# Binding Peroxisomal Membrane Protein 11C

The target was peroxisomal membrane protein 11C from Cucujiformia.

Target sequence: MLMKVLDEICLLLETYKGRDKILRTLCYTTRLIGGLQENQEIAKKLLRFSSVMSDTRATLRLLDDLPMLQYNIQYGFGSQEPDKFMAQLGVLTNVIDQVYFPIEKMAWLAEHNLISGVNNSKWDTASSICWVLSIYLTLTKTLRYIAVLRKHEKCNSK

Starting minibinder: MSKKEKKSFVKRLKKKSDYFSSKNIKGSPASQLIATILDIIIDHFVKDEDIYIKLKVIKYIYVLVVIIKDLL

This is the structural model for those sequences.
Amino acid sequence: MLMKVLDEICLLLETYKGRDKILRTLCYTTRLIGGLQENQEIAKKLLRFSSVMSDTRATLRLLDDLPMLQYNIQYGFGSQEPDKFMAQLGVLTNVIDQVYFPIEKMAWLAEHNLISGVNNSKWDTASSICWVLSIYLTLTKTLRYIAVLRKHEKCNSK
Amino acid sequence: MSKKEKKSFVKRLKKKSDYFSSKNIKGSPASQLIATILDIIIDHFVKDEDIYIKLKVIKYIYVLVVIIKDLL
């Protein structure tokens, strides 16, 4: 049983996105425990560890725009989608996703004082808005797909 | 809908989710930990396409609810 757990952990660690999920788990677990810890020295150390994990994840996200561009080019105009509404939602989502990463880069640069005259808070807010819009559009597209599947089932059962 | 088309949709959904799951959003550490555990379970341990799609909807709704509660 221990070897199976080790194997699964290693499978996650062999991919960039699996490593990110492990870093997220470490970040939020230590933040949660740190918030519950009554010993202030231990709490401070746990919250510091959480902050280091969060900063690492933010830096790694800077490299995600080129894989996103590749995906968006391959997706094209969404001809692989079952109807035009889903294709339009997919394209709109991809445009928002492509705009998100440059905005996040601006926020990151301002946060680290690598550029001057840029308000980090405004750019971070803009990137968060793009992120929320992307989730909303993806949810809408996925719900539409479920509706298409149910319509297809209904026709087949007759 | 062929099984092949459903697998293609799941592949596209999973690929896009991989690029966006890294964003930190403000919220309680517990809610963020739950979202992370859901991502791990859904993306790495769920094999059935129908179940994957339904669970992904639930996860996205949960994330939106967390964001709305954080704003209030």
């Amino acid at each position: 049983m221990l070897m199976k757990v080790l194997d699964e952990i290693c499978l996650l660690l062999e991919t960039y996105k699996g490593r990110d999920k492990i870093l997220r788990t470490l970040c939020y677990t230590t933040r949660l425990i740190g918030g519950l810890q009554e010993n202030q020295e231990i709490a401070k150390k746990l919250l510091r560890f959480s902050s280091v994990m969060s900063d690492t994840r933010a830096t790694l996200r800077l490299l995600d725009d080129l894989p996103m561009l590749q995906y968006n080019i391959q997706y094209g105009f969404g001809s692989q989608e079952p109807d035009k509404f889903m294709a339009q939602l997919g394209v709109l989502t991809n445009v928002i996703d492509q705009v998100y990463f440059p905005i996040e880069k601006m926020a990151w640069l301002a946060e680290h004082n690598l550029i001057s005259g840029v308000n980090n808070s405004k750019w971070d807010t803009a990137s968060s808005i793009c992120w929320v819009l992307s989730i909303y559009l993806t949810l809408t597209k996925t719900l539409r797909y479920i509706a298409v599947l149910r319509k297809h089932e209904k026709c087949n059962s007759k | 809908m062929s099984k092949k088309e459903k697998k293609s949709f799941v592949k596209r959904l999973k690929k896009k989710s991989d690029y966006f799951s890294s964003k930190n959003i403000k919220g309680s550490p517990a809610s963020q930990l739950i979202a992370t555990i859901l991502d791990i379970i859904i993306d790495h341990f769920v094999k059935d396409e129908d179940i994957y799609i339904k669970l992904k909807v639930i996860k996205y709704i949960y994330v939106l609810v967390v964001i709305i509660k954080d704003l209030l």

All structures and effects on binding described here came from computational prediction, not laboratory measurement.

## The first helix and its neighbours

I'd call R12K with F20K, both in the binder's first helix, neutral for predicted binding. K12 lost the arginine's salt bridge to the target's E81. K20 gave up packing against the target's M68 and Y100 but paired with D97 and hydrogen-bonded to S134 and T138, so polar gains may have offset the losses. Neither change was kept.

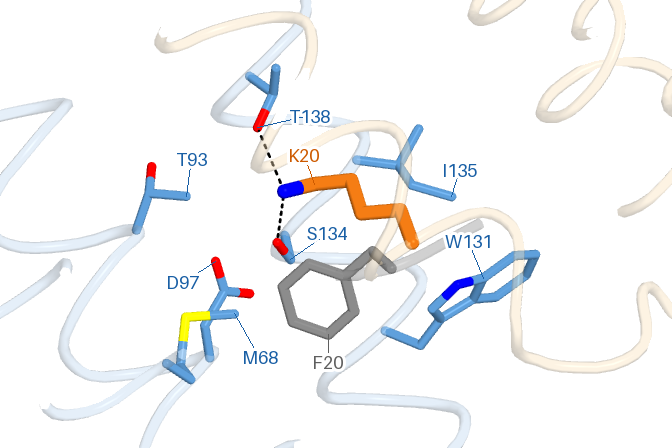
F20K beside the target's D97, W131, S134 and T138, with the old side chain gray, the new one orange and target residues blue. In every panel, a dashed line is a polar contact in that particular model; only those that persist from model to model count as bonds in the text.

K15F with L33F probably left the binder holding just as tightly, according to the model. F15 added the target's M68 to its contact with Y71, while F33, in the second helix, traded the target's T25 and Y28 for T29. The starting sequence remained the working design.

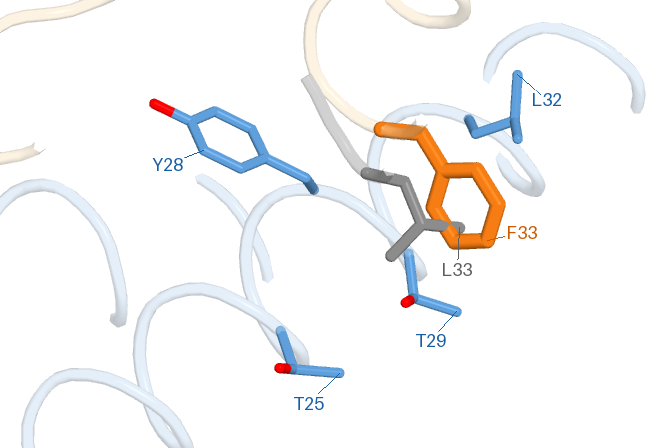
L33F near the target's T25, Y28 and T29.

Engineered into the working design, K15F with D18E tightened predicted binding. F15 again lay against the target's M68 and Y71, a greasy surface suited to a ring, and E18 retained the salt bridge to the target's K21. The previous variant hinted that E18 helped or F33 had hindered, but neither was tested alone. Both changes were carried forward.

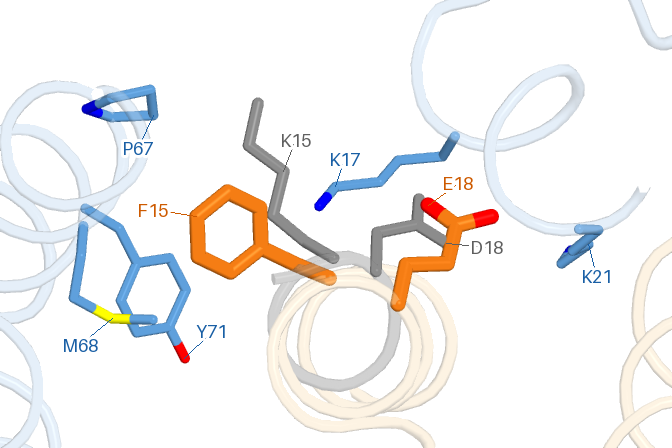
D18E and K15F with the target's K17, K21, M68 and Y71.

I'd call K6E with S21N a loser for predicted binding. The lysine had rested on the target's L149, whereas E6 only grazed Y145. At binder position 21, a backbone hydrogen bond replaced the serine's bond to the target's R24. Either change could have been responsible.

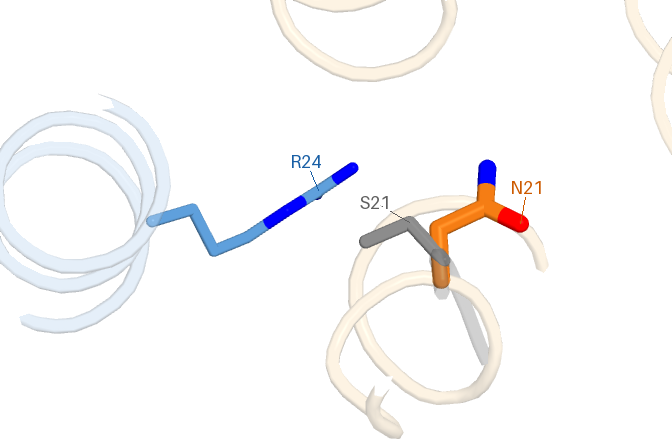
S21N beside the target's R24.

R12M, S22F and P29L probably left the binder holding far less tightly, by the model's estimate. M12 could not form the salt bridge to the target's E81. F22 lost a hydrogen bond to the target's R24 and lodged among K17, D20, R61 and D64, charged neighbours that may suit a ring poorly. L29, in the second helix, kept the proline's partners.

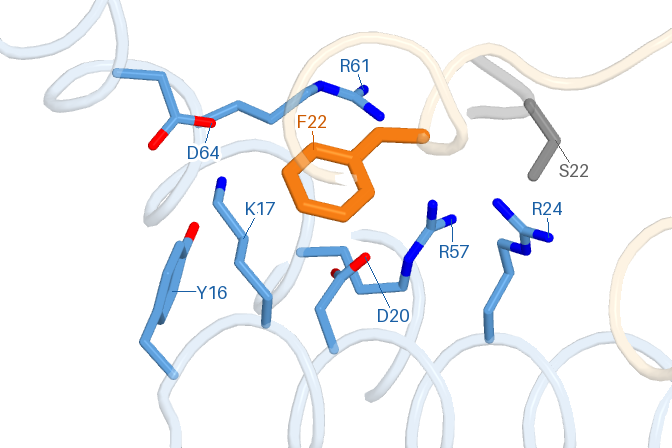
S22F among the target's K17, D20, R24, R61 and D64.

Introduced together, F9P, F15V and S22A greatly loosened predicted binding. P9 lost the target's M86 and T142, V15 lost M68, and A22 lacked the hydroxyl to bond with R24. Proline may also have disturbed the first helix.

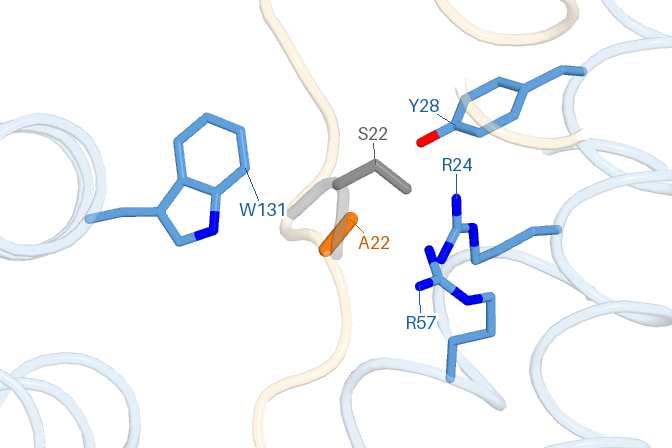
S22A near the target's R24 and R57.

## The amino terminus and the first connecting loop

I'd call E5L with K54L a predicted loser. L5 settled against the target's Y145, and L54, in the third helix, removed a positive charge near the target's R150. Both looked helpful, so these contacts did not explain the result, although the binder's M1 lost much of its packing.

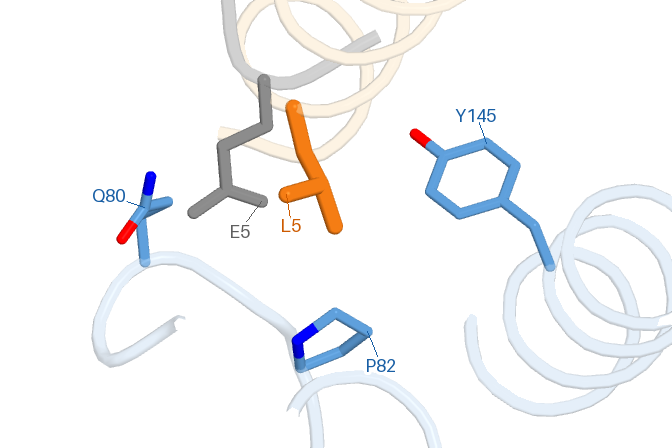
E5L near the target's Q80, P82 and Y145.

M1G, K23R and I25P probably made the binder hold more tightly, the model indicated. R23, ending the first helix, kept a salt bridge to the target's E104, exchanged D124 for D64, and bonded to the backbone of R61 despite their like charges. Arginine's broad charged tip suits such multiple partners. G1 made no lasting contact and P25 left the target's W131, but the binder's loop residues N24 and K26 now bonded to the target's S128. Credit could not be divided, and all three changes entered the working design.

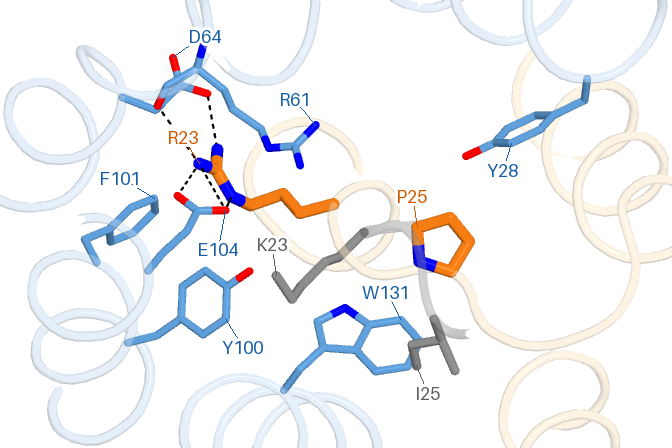
K23R and I25P with the target's Y28, R61, D64, E104 and W131.

Placed in this new working design, E5L, F15M and E18D loosened predicted binding. L5 reached the target's H152, but M15 lost M68 and the shorter D18 no longer paired with K21. Ring packing and acid reach may both have mattered.

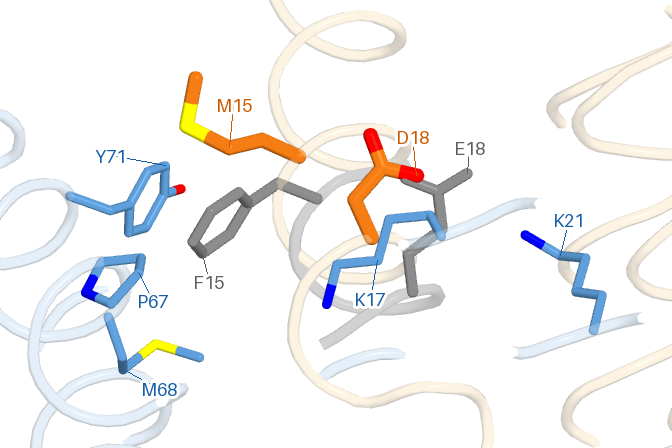
E18D and F15M with the target's K17, K21, M68 and Y71.

## Around the target's W131 and I135

I'd call L13Y with F20H a loser in the predictions. Y13 lay more fully against the target's T138 and T142. H20 hydrogen-bonded to the target's S134 but gave up packing on D97, Y100 and W131. Since lysine had been tolerated at position 20, the missing phenyl ring was not a sufficient explanation.

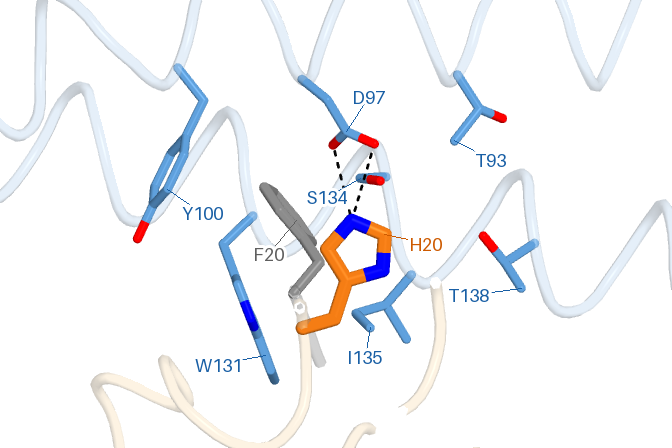
F20H among the target's D97, Y100, W131 and S134.

F20L, K54Y and V63I probably left modelled binding just as tight. L20 lost the same packing as histidine had, and likewise touched the target's S134 and I135 and kept the backbone bond to W131. In the third helix, Y54 leaned on the target's I146 and I63 stayed against W131. Position 20 thus appeared adaptable, though the working design stood unchanged.

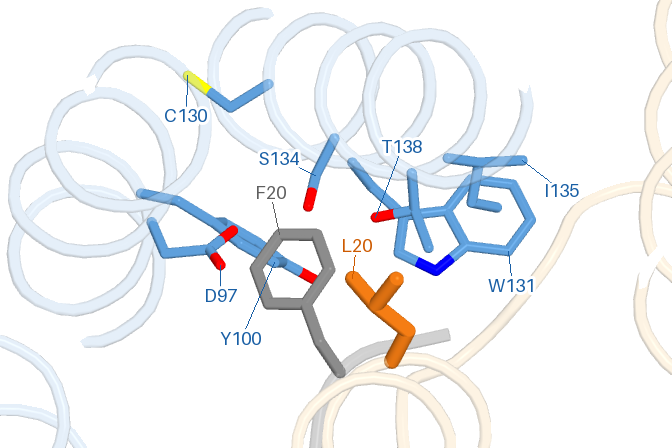
F20L near the target's Y100, W131, S134 and I135.

Engineered into the working design, K26L, Q32L and L64K preserved predicted binding. The leucines forfeited hydrogen bonds to the target's S128 and Y28, although L32 still rested on Y28. K64 shifted from the target's I135 to Y136. These contacts seemed dispensable, and the variant was not adopted.

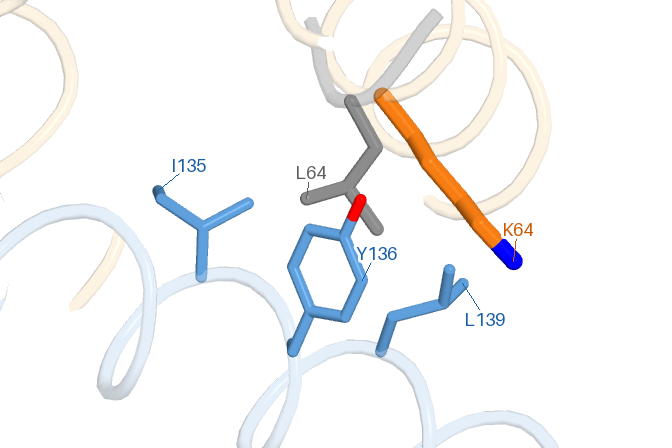
L64K beside the target's I135 and Y136.

## The charged patches and the hydrophobic flank

I'd call S22L, L33M and I53L a predicted loser. L22 moved from the target's R24 and R57 to R61, and the binder's R23 lost its bond to that residue's backbone, suggesting crowding. M33 traded the target's T25 and Y28 for T29, while L53 kept the isoleucine's partners.

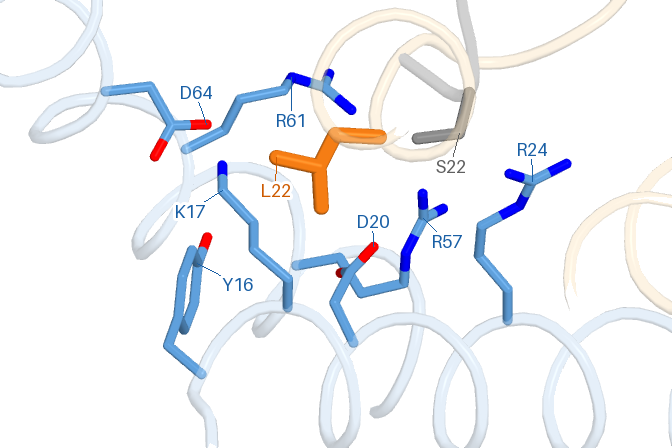
S22L among the target's R24, R57 and R61.

S21L, D43V and I53D probably left the binder holding far less tightly, and the model could no longer place it reliably. The new contacts were therefore unknown. S21 had only brushed the target, but valine removed an acid that paired with the target's K21, and aspartate put a charge where isoleucine had met the target's Y145 and I146. Either mismatch could have been costly.

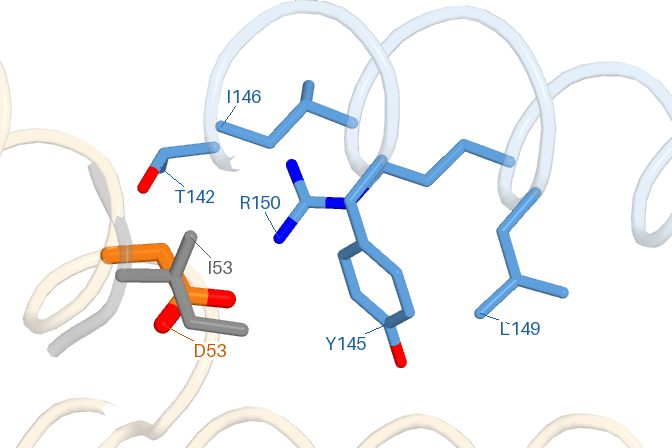
I53D near the target's Y145, I146 and L149.

Built into the working design, K16V, E18R and P29N sharply loosened predicted binding. The binder's K16 had stretched past the target's M68 and Y71 to bond with N94 and D97, which a short, uncharged valine could not do. R18 swapped a salt bridge with the target's K21 for one with D64, while N29 still touched the target's R31 and L32.

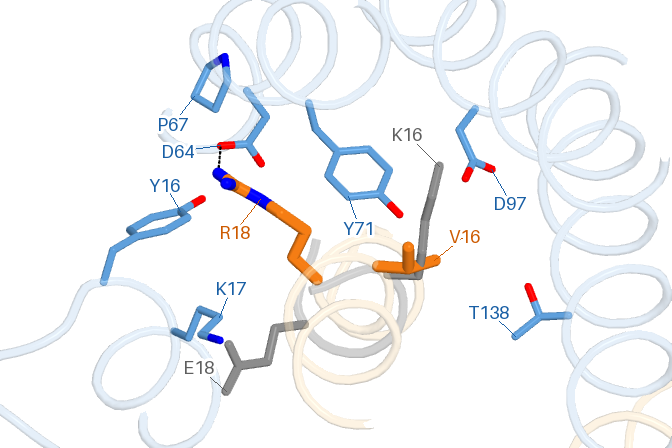
K16V and E18R with the target's K17, D64, Y71 and D97.

I'd call F9L, P25V and D43E a heavy loser for predicted binding. Like proline earlier, L9 touched the target's Y145 but missed M86 and T142, suggesting that this site needed a large ring. V25 regained contact with the target's W131, but E43 lost the salt bridge to K21 despite retaining its charge.

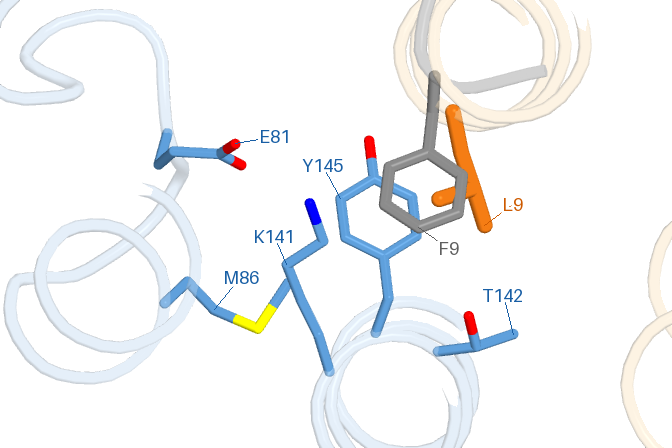
F9L among the target's M86, T142 and Y145.

K16D with V57L probably left the binder holding far less tightly, as modelled. D16 faced the target's D97 with a like charge, replacing attraction with repulsion. L57 kept the target's L139, T142 and L143 and added I146. Given the valine result at position 16, losing the lysine was the likelier cause.

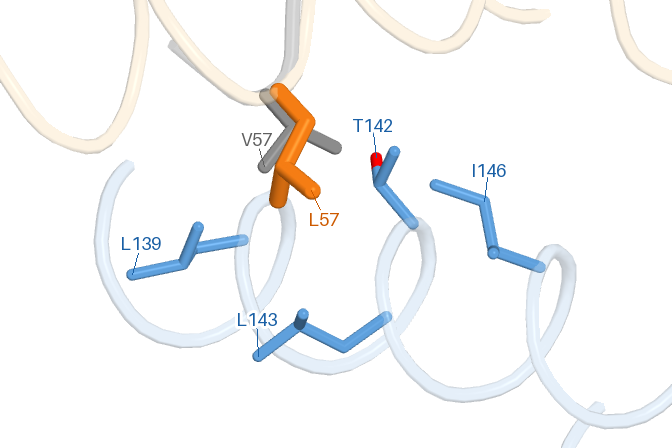
V57L against the target's L139, T142, L143 and I146.

Engineered into the working design, F15N with R23L loosened predicted binding. N15 lost the target's M68. L23 still touched the target's R61 and Y100 but could not pair with D64 or E104, so both packing and charge complementarity probably suffered.

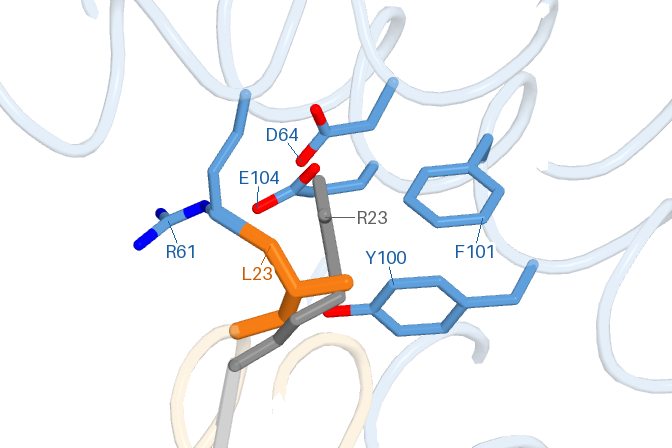
R23L among the target's R61, D64, Y100 and E104.

## The interface as a whole

The best design carried M1G, K15F, D18E, K23R and I25P. It had a confidently modelled interface and was predicted to bind more tightly than the start.

Final sequence: GSKKEKKSFVKRLKFKSEYFSSRNPKGSPASQLIATILDIIIDHFVKDEDIYIKLKVIKYIYVLVVIIKDLL

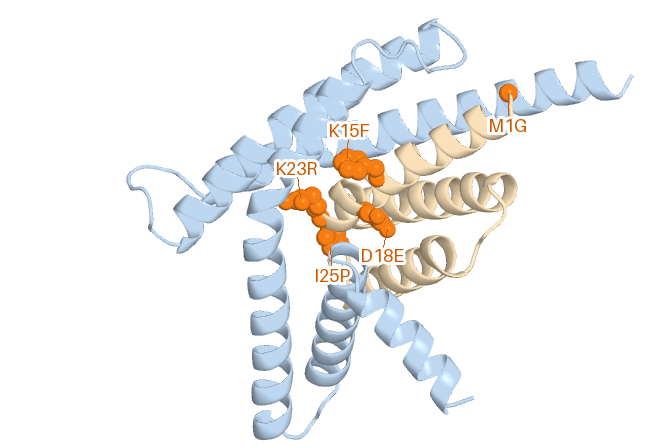
The final complex, with the target pale blue, the binder pale orange and side chains that differ from the start as orange spheres.

Because changes always came in groups, each positional preference is an inference. The predictions favored a first helix combining aromatic packing with well-placed charges. Phenylalanine suited binder position 9, against the target's M86, T142 and Y145, and position 15, against M68 and Y71. Lysine at 16 matched the target's D97, and arginine at 23 spanned its D64 and E104. The binder's E18 and D43 both met the target's K21, where length seemed to matter as well as charge.

The predictions also favored retaining serine at 22 and hydrophobic residues at 53, 57 and 60, along the target's surface from I135 to I146. Positions 20, 26, 32 and 64 appeared more forgiving. The changes to avoid were shrinking the rings at 9 and 15, removing or reversing the charges at 16 and 23, adding bulk at 22, and placing an acid at 53.